The target is a DUF4253 domain-containing protein from Micrococcales.

Target sequence: MDLVKQDALITHVRERGGHETQVAVTLEQFFDGNDCEWCIAPNRSEDLTLGDVRRALVELRGHPDVHDVLVELDQLEFGTYPDDEWPYASGAAVITTLMPDEVDALLLEVEVDPSGGPASSLDWLVDAPAIPAGHHYVGVWWS

Starting binder: RKSKKPRAVLFKILFHQVALFRMLSGQLAEVVRETGDEEAIRHLTDQLGHTSKNIRQTVEDLQQ

Predicted starting complex, target first:
């Protein structure tokens, strides 16, 4: 685990009120230096790794109908994190023209629960990306 | 049933799930009071239901 990157993420999110709300962070902010297998999708099949979840989200971000993919980081519970823990995330935000069931199909291999949305705004999510014309938010959630 | 995690990990997951549920509940109440934004209410309500299901699953895993 990269403790410099862990501290940078926690500091970034704390400055944005992350103890009281979810904050959108980039895939790189969440996954780089992160080896905590249970901080996202903790109930996935044991042959699926944290790297498999990252790869699926990176591939989705590259899809022609997807504008952006961010992690919805859960509110911080601690002032400092143990050296073997990472901030928890229960979901991802997808900015796309695709409908939720189409997003679910693209993420089938990493066992997403049925996605939420679509939504035309993200006022409840700090640092939410801008939504281009014709696009909407789809909420990707795991158990 | 999927693979079992150590009990200590399951308790950490449960702690985070309950904390998330509490935060989302507060956000929902605030949206209802301040704006009444129906799209945000639907989204937060869906997240609460999803989180509740996950809490139940984690408790069941602890009980096996």
């Amino acid at each position: 685990m990269d403790l410099v990157k862990q501290d940078a993420l926690i500091t970034h999110v704390r400055e944005r009120g992350g103890h009281e709300t979810q904050v959108a962070v980039t895939l790189e902010q969440f996954f780089d230096g992160n080896d905590c297998e249970w901080c996202i999708a903790p109930n996935r099949s044991e042959d699926l790794t944290l790297g498999d979840v990252r790869r699926a989200l990176v591939e989705l971000r590259g899809h022609p109908d997807v504008h952006d993919v961010l992690v919805e980081l859960d509110q911080l519970e601690f002032g400092t994190y143990p050296d073997d823990e990472w901030p928890y995330a229960s979901g991802a935000a997808v900015i796309t023209t695709l409908m939720p069931d189409e997003v679910d199909a693209l993420l089938l291999e990493v066992e997403v629960d049925p996605s939420g949305g679509p939504a035309s705004s993200l006022d409840w999510l700090v640092d939410a990306p801008a939504i281009p014309a014709g696009h909407h938010y789809v909420g990707v959630w795991w158990s | 049933r999927k693979s079992k995690k150590p009990r200590a990990v399951l308790f950490k997951i449960l702690f985070h799930q309950v904390a998330l549920f509490r935060m989302l509940s507060g956000q929902l109440a605030e949206v209802v009071r301040e704006t009444g934004d129906e799209e945000a209410i639907r989204h937060l309500t869906d997240q609460l239901g999803h989180t509740s299901k996950n809490i139940r699953q984690t408790v069941e895993d602890l009980q096996q």

Every structure and binding outcome here is a computed prediction, with no measurement behind it.

V9->I and A19->I were evaluated together, and the predicted effect on binding was unfavorable. In the binder's first helix, I9 rested against target W38 just as valine had. I19 stayed against target E77 but lacked the alanine's backbone hydrogen bond to target Q75. The bulkier side chain may have crowded that polar loop, though neither substitution was tested alone. The starting binder remained the working design.

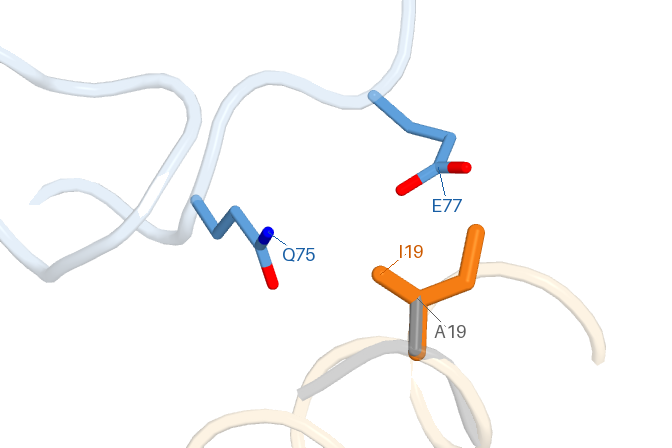
Binder A19->I beside target Q75 and E77, with the old side chain in gray, the new one in orange and target residues in blue. In every panel, a dashed line is a polar contact in that particular model; only those that persist from model to model count as bonds in the text.

For the candidate with K5->I and Q47->N, predicted binding weakened. K5, in the binder's N-terminal loop, had hydrogen-bonded to target N43 and the backbone of P42, whereas isoleucine only leaned on target W38. In the second helix, the shorter N47 left target W141 and merely grazed P114. The binder also adopted a different pose, making the loss hard to assign.

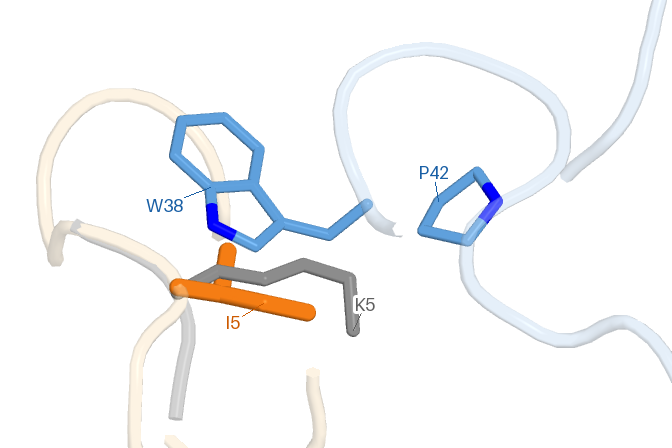
Binder K5->I near target W38 and P42, with the old binder laid onto the new pose.

The call for L20->T was that modelled binding fell sharply. This first-helix leucine had lain against target Q22 and D74. Threonine hydrogen-bonded to D74 but no longer reached Q22, and contacts with target P118 and W142 disappeared elsewhere. A new polar bond apparently could not replace the leucine's nonpolar bulk.

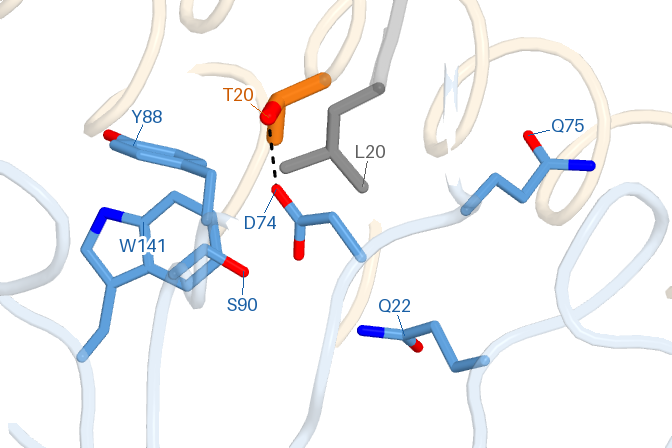
Binder L20->T among target Q22, D74, Q75, Y88, S90 and W141.

K4->R with H50->Y was assessed next, and the prediction was favorable. Loop residue K4 had made no lasting contact, but arginine formed salt bridges with target E46 and D47, plus a backbone hydrogen bond to E46. In the second helix, tyrosine kept the histidine's contact with target D113 and W141, lost W142, and traded a hydrogen bond to D113 for one to the backbone of P114. Both made chemical sense, with a cation meeting an acidic loop and a broad ring meeting tryptophan. This became the working design.

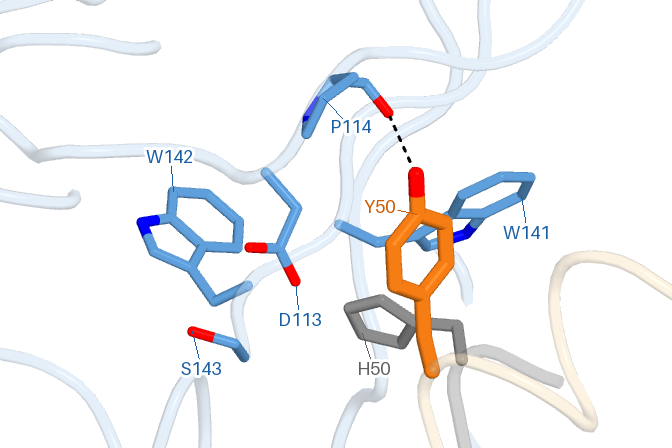
Binder H50->Y with target D113, P114, W141, W142 and S143.

With R1->E and Y50->R, the expected strength of binding shrank. Glutamate dropped the hydrogen bond from binder R1 to the backbone of target N43. R50 still reached target P114 and W141 and gained a salt bridge with D113, but binder R4 lost part of its hold on the acidic loop. Either removing the aromatic ring or reversing the terminal charge could have been responsible.

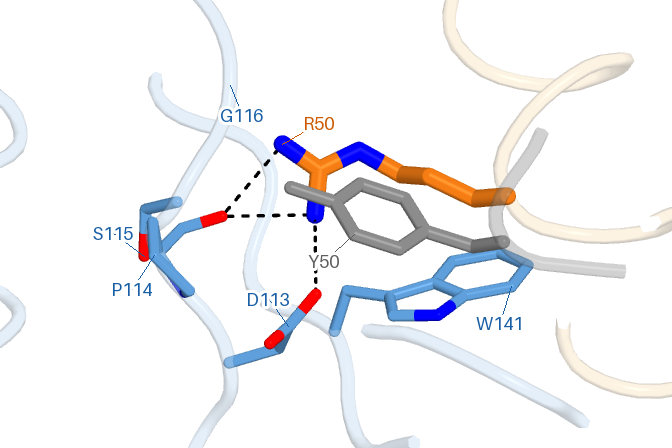
Binder Y50->R with target D113, P114, S115, G116 and W141.

For K5->D plus E39->Q, the computed call was that binding went down. Aspartate lost all of the lysine's contacts, which by now involved target W38, P42 and a salt bridge with E46. Binder R4 also loosened from E46, plausibly because its newly acidic neighbor was repelled there. In the second helix, Q39 kept the hydrogen bond to the backbone of target S120 but lost the one to its side chain, so both substitutions gave something up.

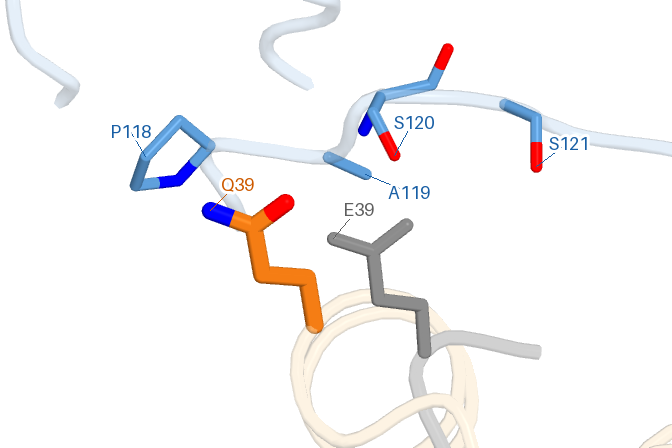
Binder E39->Q beside target P118, A119, S120 and S121.

M23->F was evaluated alone, and the predicted effect was neutral. The first-helix methionine had touched target T21, Q22 and Q75, and phenylalanine kept T21 and Q75 while exchanging Q22 for E20. The ring seemed to cover the same polar patch about equally well, and the working design kept methionine.

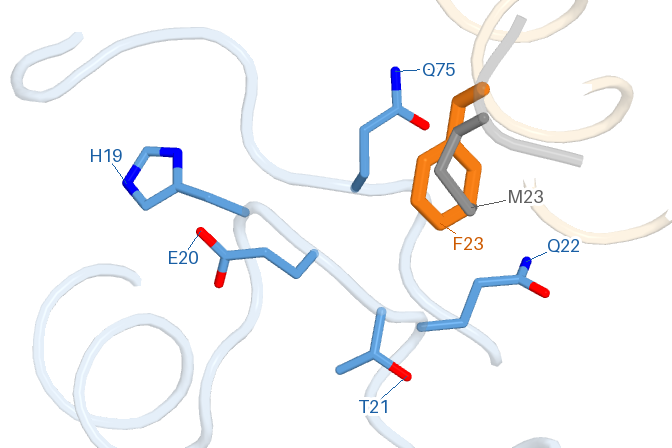
Binder M23->F with target H19, E20, T21, Q22 and Q75.

For the R4->G variant, predicted binding weakened greatly. Glycine preserved the backbone hydrogen bond to target E46 but lost the side-chain contact and the salt bridges with E46 and D47. As a lone substitution, this was good evidence that the arginine side chain mattered, probably through charge pairing, although glycine may also have made the loop floppier.

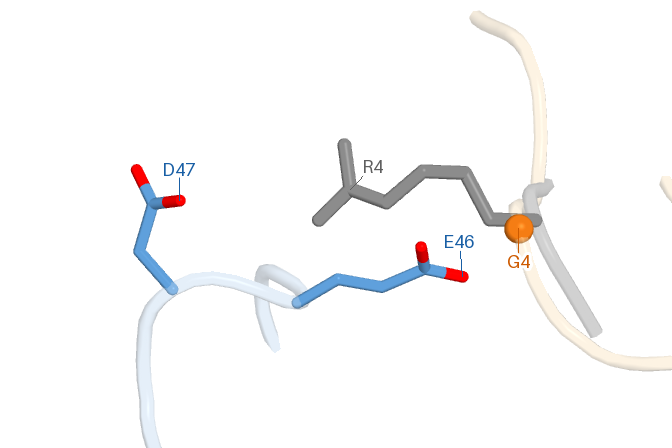
Binder R4->G beside target E46 and D47.

The call for Q47->H with N54->S, both in the second helix, was that modelled binding rose. Histidine stayed against target W141 and added a hydrogen bond to S90, a pairing that suits a polar aromatic ring. Serine kept contact with target S143, gave up the asparagine's hydrogen bond to the W142 backbone, and bonded to target N43 through its own backbone. Binder Y50 also settled against target P114 and S143. The pair shared the credit and entered the working design.

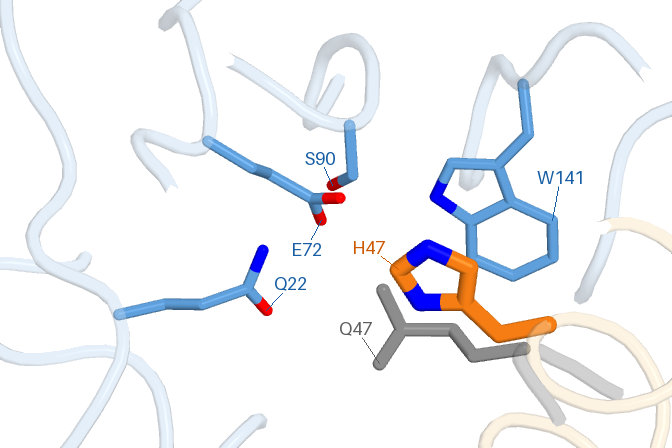
Binder Q47->H among target Q22, E72, S90 and W141.

S3->D and K5->L were tested together, and the prediction was strongly unfavorable. Aspartate lost the serine's faint contact with target E46. Leucine only brushed target W38 and could not reproduce the lysine's hydrogen bond to the P42 backbone, while binder R4 lost its backbone bond to E46. Adding an acid and removing a base likely made this loop a poorer match for its acidic partner.

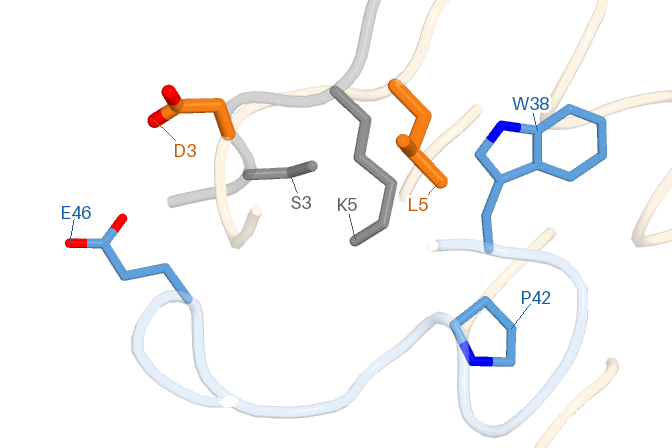
Binder K5->L and S3->D near target W38, P42 and E46.

With V9->L, the expected strength of binding held steady. Leucine sat against target W38 as valine had. Nearby, binder K12 gained a salt bridge with target E77, while binder I13 and F15 lost contacts. The site appeared to accept a larger aliphatic side chain without rewarding it, so valine stayed.

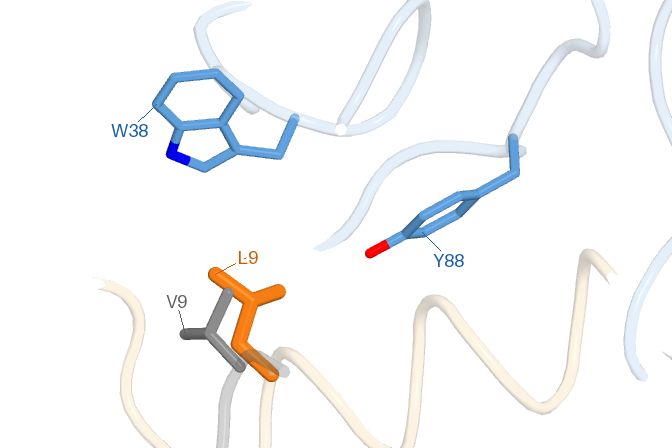
Binder V9->L beside target W38 and Y88.

For Q17->G plus L44->R, the computed call was weaker binding. Glycine removed light contacts with target P42 and N43, and may have destabilized the first helix. In the second helix, arginine stayed against target W124 as leucine had and added a hydrogen bond to Q22. Placing a charge at a hydrophobic contact could have been costly, but the two effects were not separated.

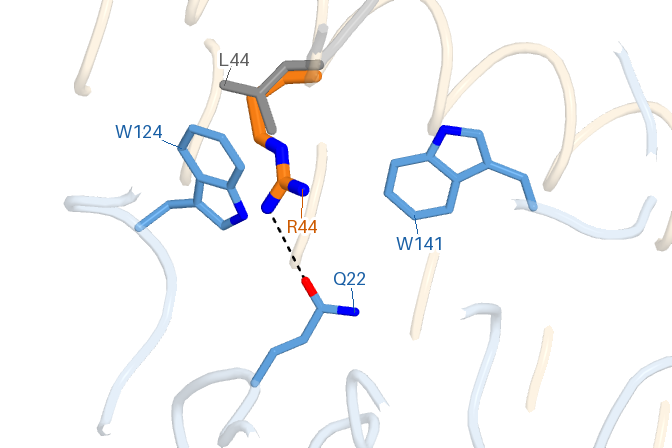
Binder L44->R with target Q22, W124 and W141.

K5->P with H47->K was assessed, and the predicted effect was very unfavorable. Proline still touched target W38 but lost the hydrogen bond to the P42 backbone, and binder R4 again lost its backbone bond to E46. K47 remained against target W141 and replaced the S90 hydrogen bond with one to Q22 and a salt bridge to E72. Those gains did not rescue the candidate, perhaps because proline constrained the loop or lysine was costly to bury.

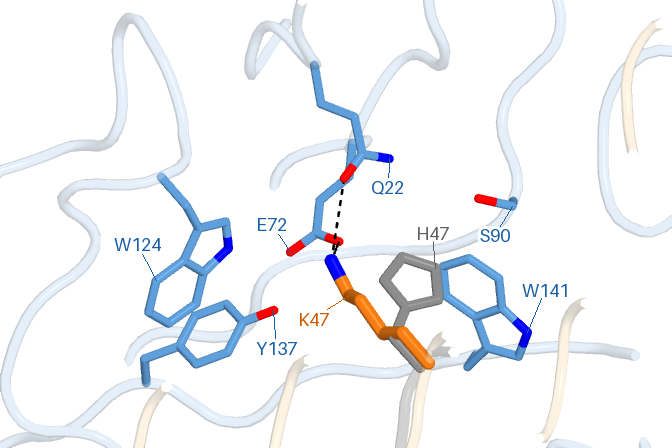
Binder H47->K among target Q22, E72, S90, W124, Y137 and W141.

For the L44->A variant, modelled binding declined. Alanine was too short to maintain the leucine's contact with target W124, and the first helix lost contacts with target Q75 and F78. Together with the arginine candidate, this suggested that position 44 needed both reach and nonpolar character.

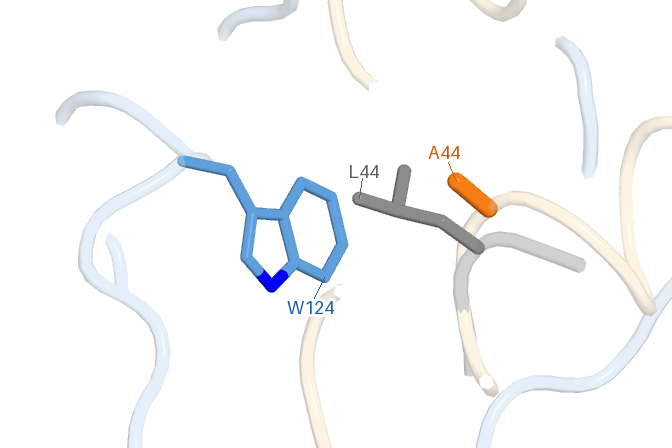
Binder L44->A beside target W124.

The call for Q27->R with Y50->H was that predicted binding stayed flat. In the first helix, arginine kept the glutamine's contact with target W124 and added hydrogen bonds to T21 and the E20 backbone. Histidine retained most of the tyrosine's contacts, including the bond to the target P114 backbone, and hydrogen-bonded to S143. Either ring may have served here, or a gain at one position may have hidden a loss at the other. Neither substitution was kept.

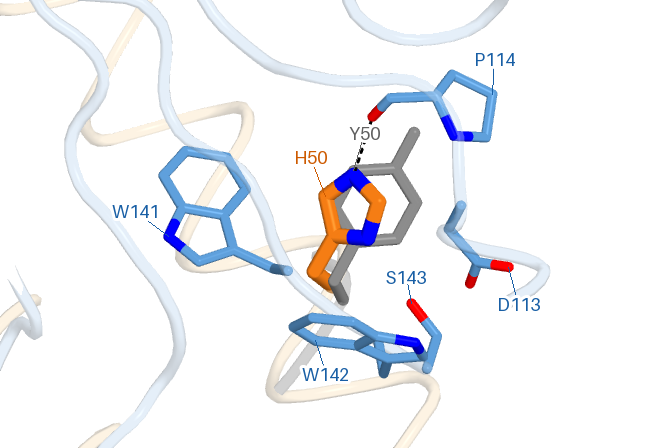
Binder Y50->H with target D113, P114, W141, W142 and S143.

F15->M and M23->T, both in the first helix, were evaluated together, and the prediction was neutral. M15 lost the phenylalanine's contact with target E77 and F78. T23 hydrogen-bonded to target Q75 but no longer covered T21 and Q22, while binder V31 came to touch target W124. The contacts did not clearly explain why these losses were tolerated, and the working design was unchanged.

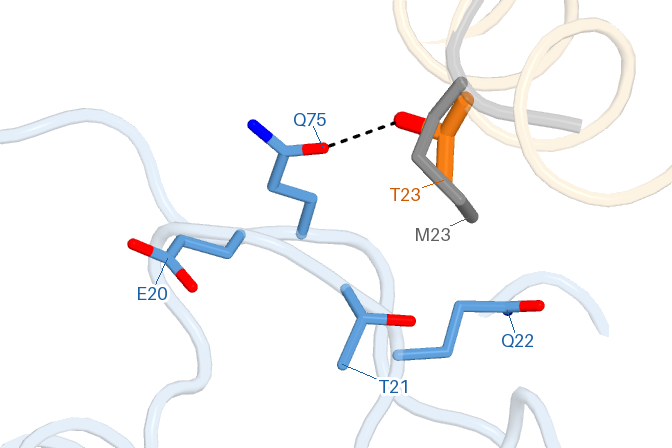
Binder M23->T with target E20, T21, Q22 and Q75.

For M23->F, now on the design carrying H47 and S54, the expected strength of binding grew. Phenylalanine kept the methionine's contacts with target T21, Q22 and Q75 and also reached W124, although a few other first-helix contacts were lost. The ring had not reached W124 in its earlier, neutral test, so this aromatic contact may explain the gain, and the benefit may depend on the surrounding sequence. The substitution was kept.

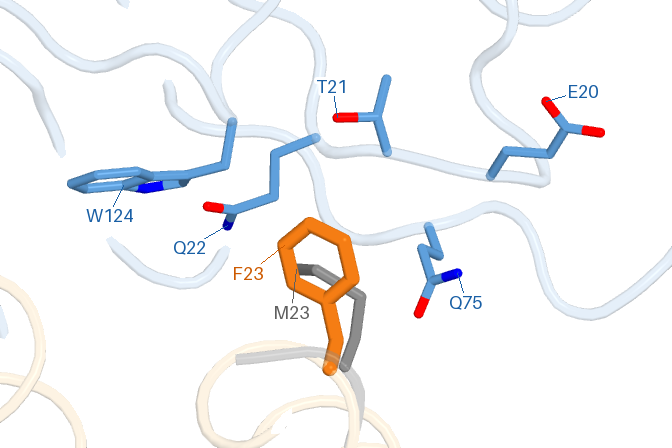
Binder M23->F with target E20, T21, Q22, Q75 and W124.

That candidate was the best overall, combining K4->R, M23->F, Q47->H, H50->Y and N54->S. It had a confidently modelled interface and was predicted to bind far better than the starting binder.

Final binder: RKSRKPRAVLFKILFHQVALFRFLSGQLAEVVRETGDEEAIRHLTDHLGYTSKSIRQTVEDLQQ

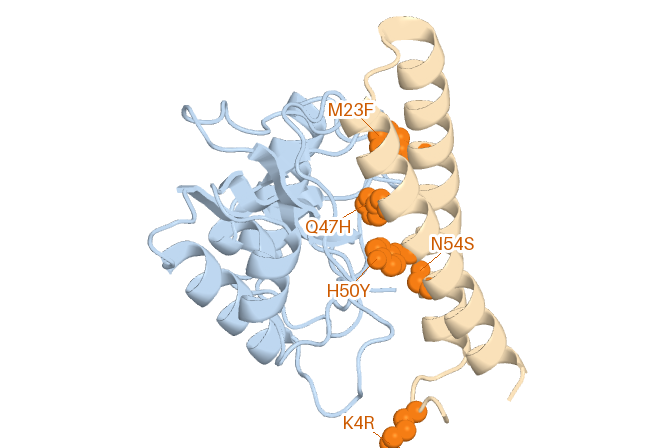
The final complex, with the target in pale blue, the binder in pale orange and side chains that differ from the start as orange spheres.

For this target, the predictions favored a positively charged N-terminal loop on the binder, above all R4 facing target E46. Lysine at binder position 5, bonding to the target P42 backbone, also looked worth keeping: every candidate that replaced it fared worse, though each carried a second substitution.

On the helices, they favored substantial nonpolar side chains at binder L20 and L44, with L44 and the F23 ring both meeting target W124. Around target W141 they favored rings that can also hydrogen-bond, namely H47 and Y50, accompanied by a small S54 near target N43 and S143. Valine or leucine served at binder position 9 against target W38, while positions 15 and 27 appeared more forgiving, on the evidence of paired substitutions.

The predictions argued against acids in the binder's N-terminal loop, stripping the side chain from R4, and shrinking L20 or L44. An added hydrogen bond or salt bridge was not enough by itself, as several candidates gained one and were still predicted to bind more weakly.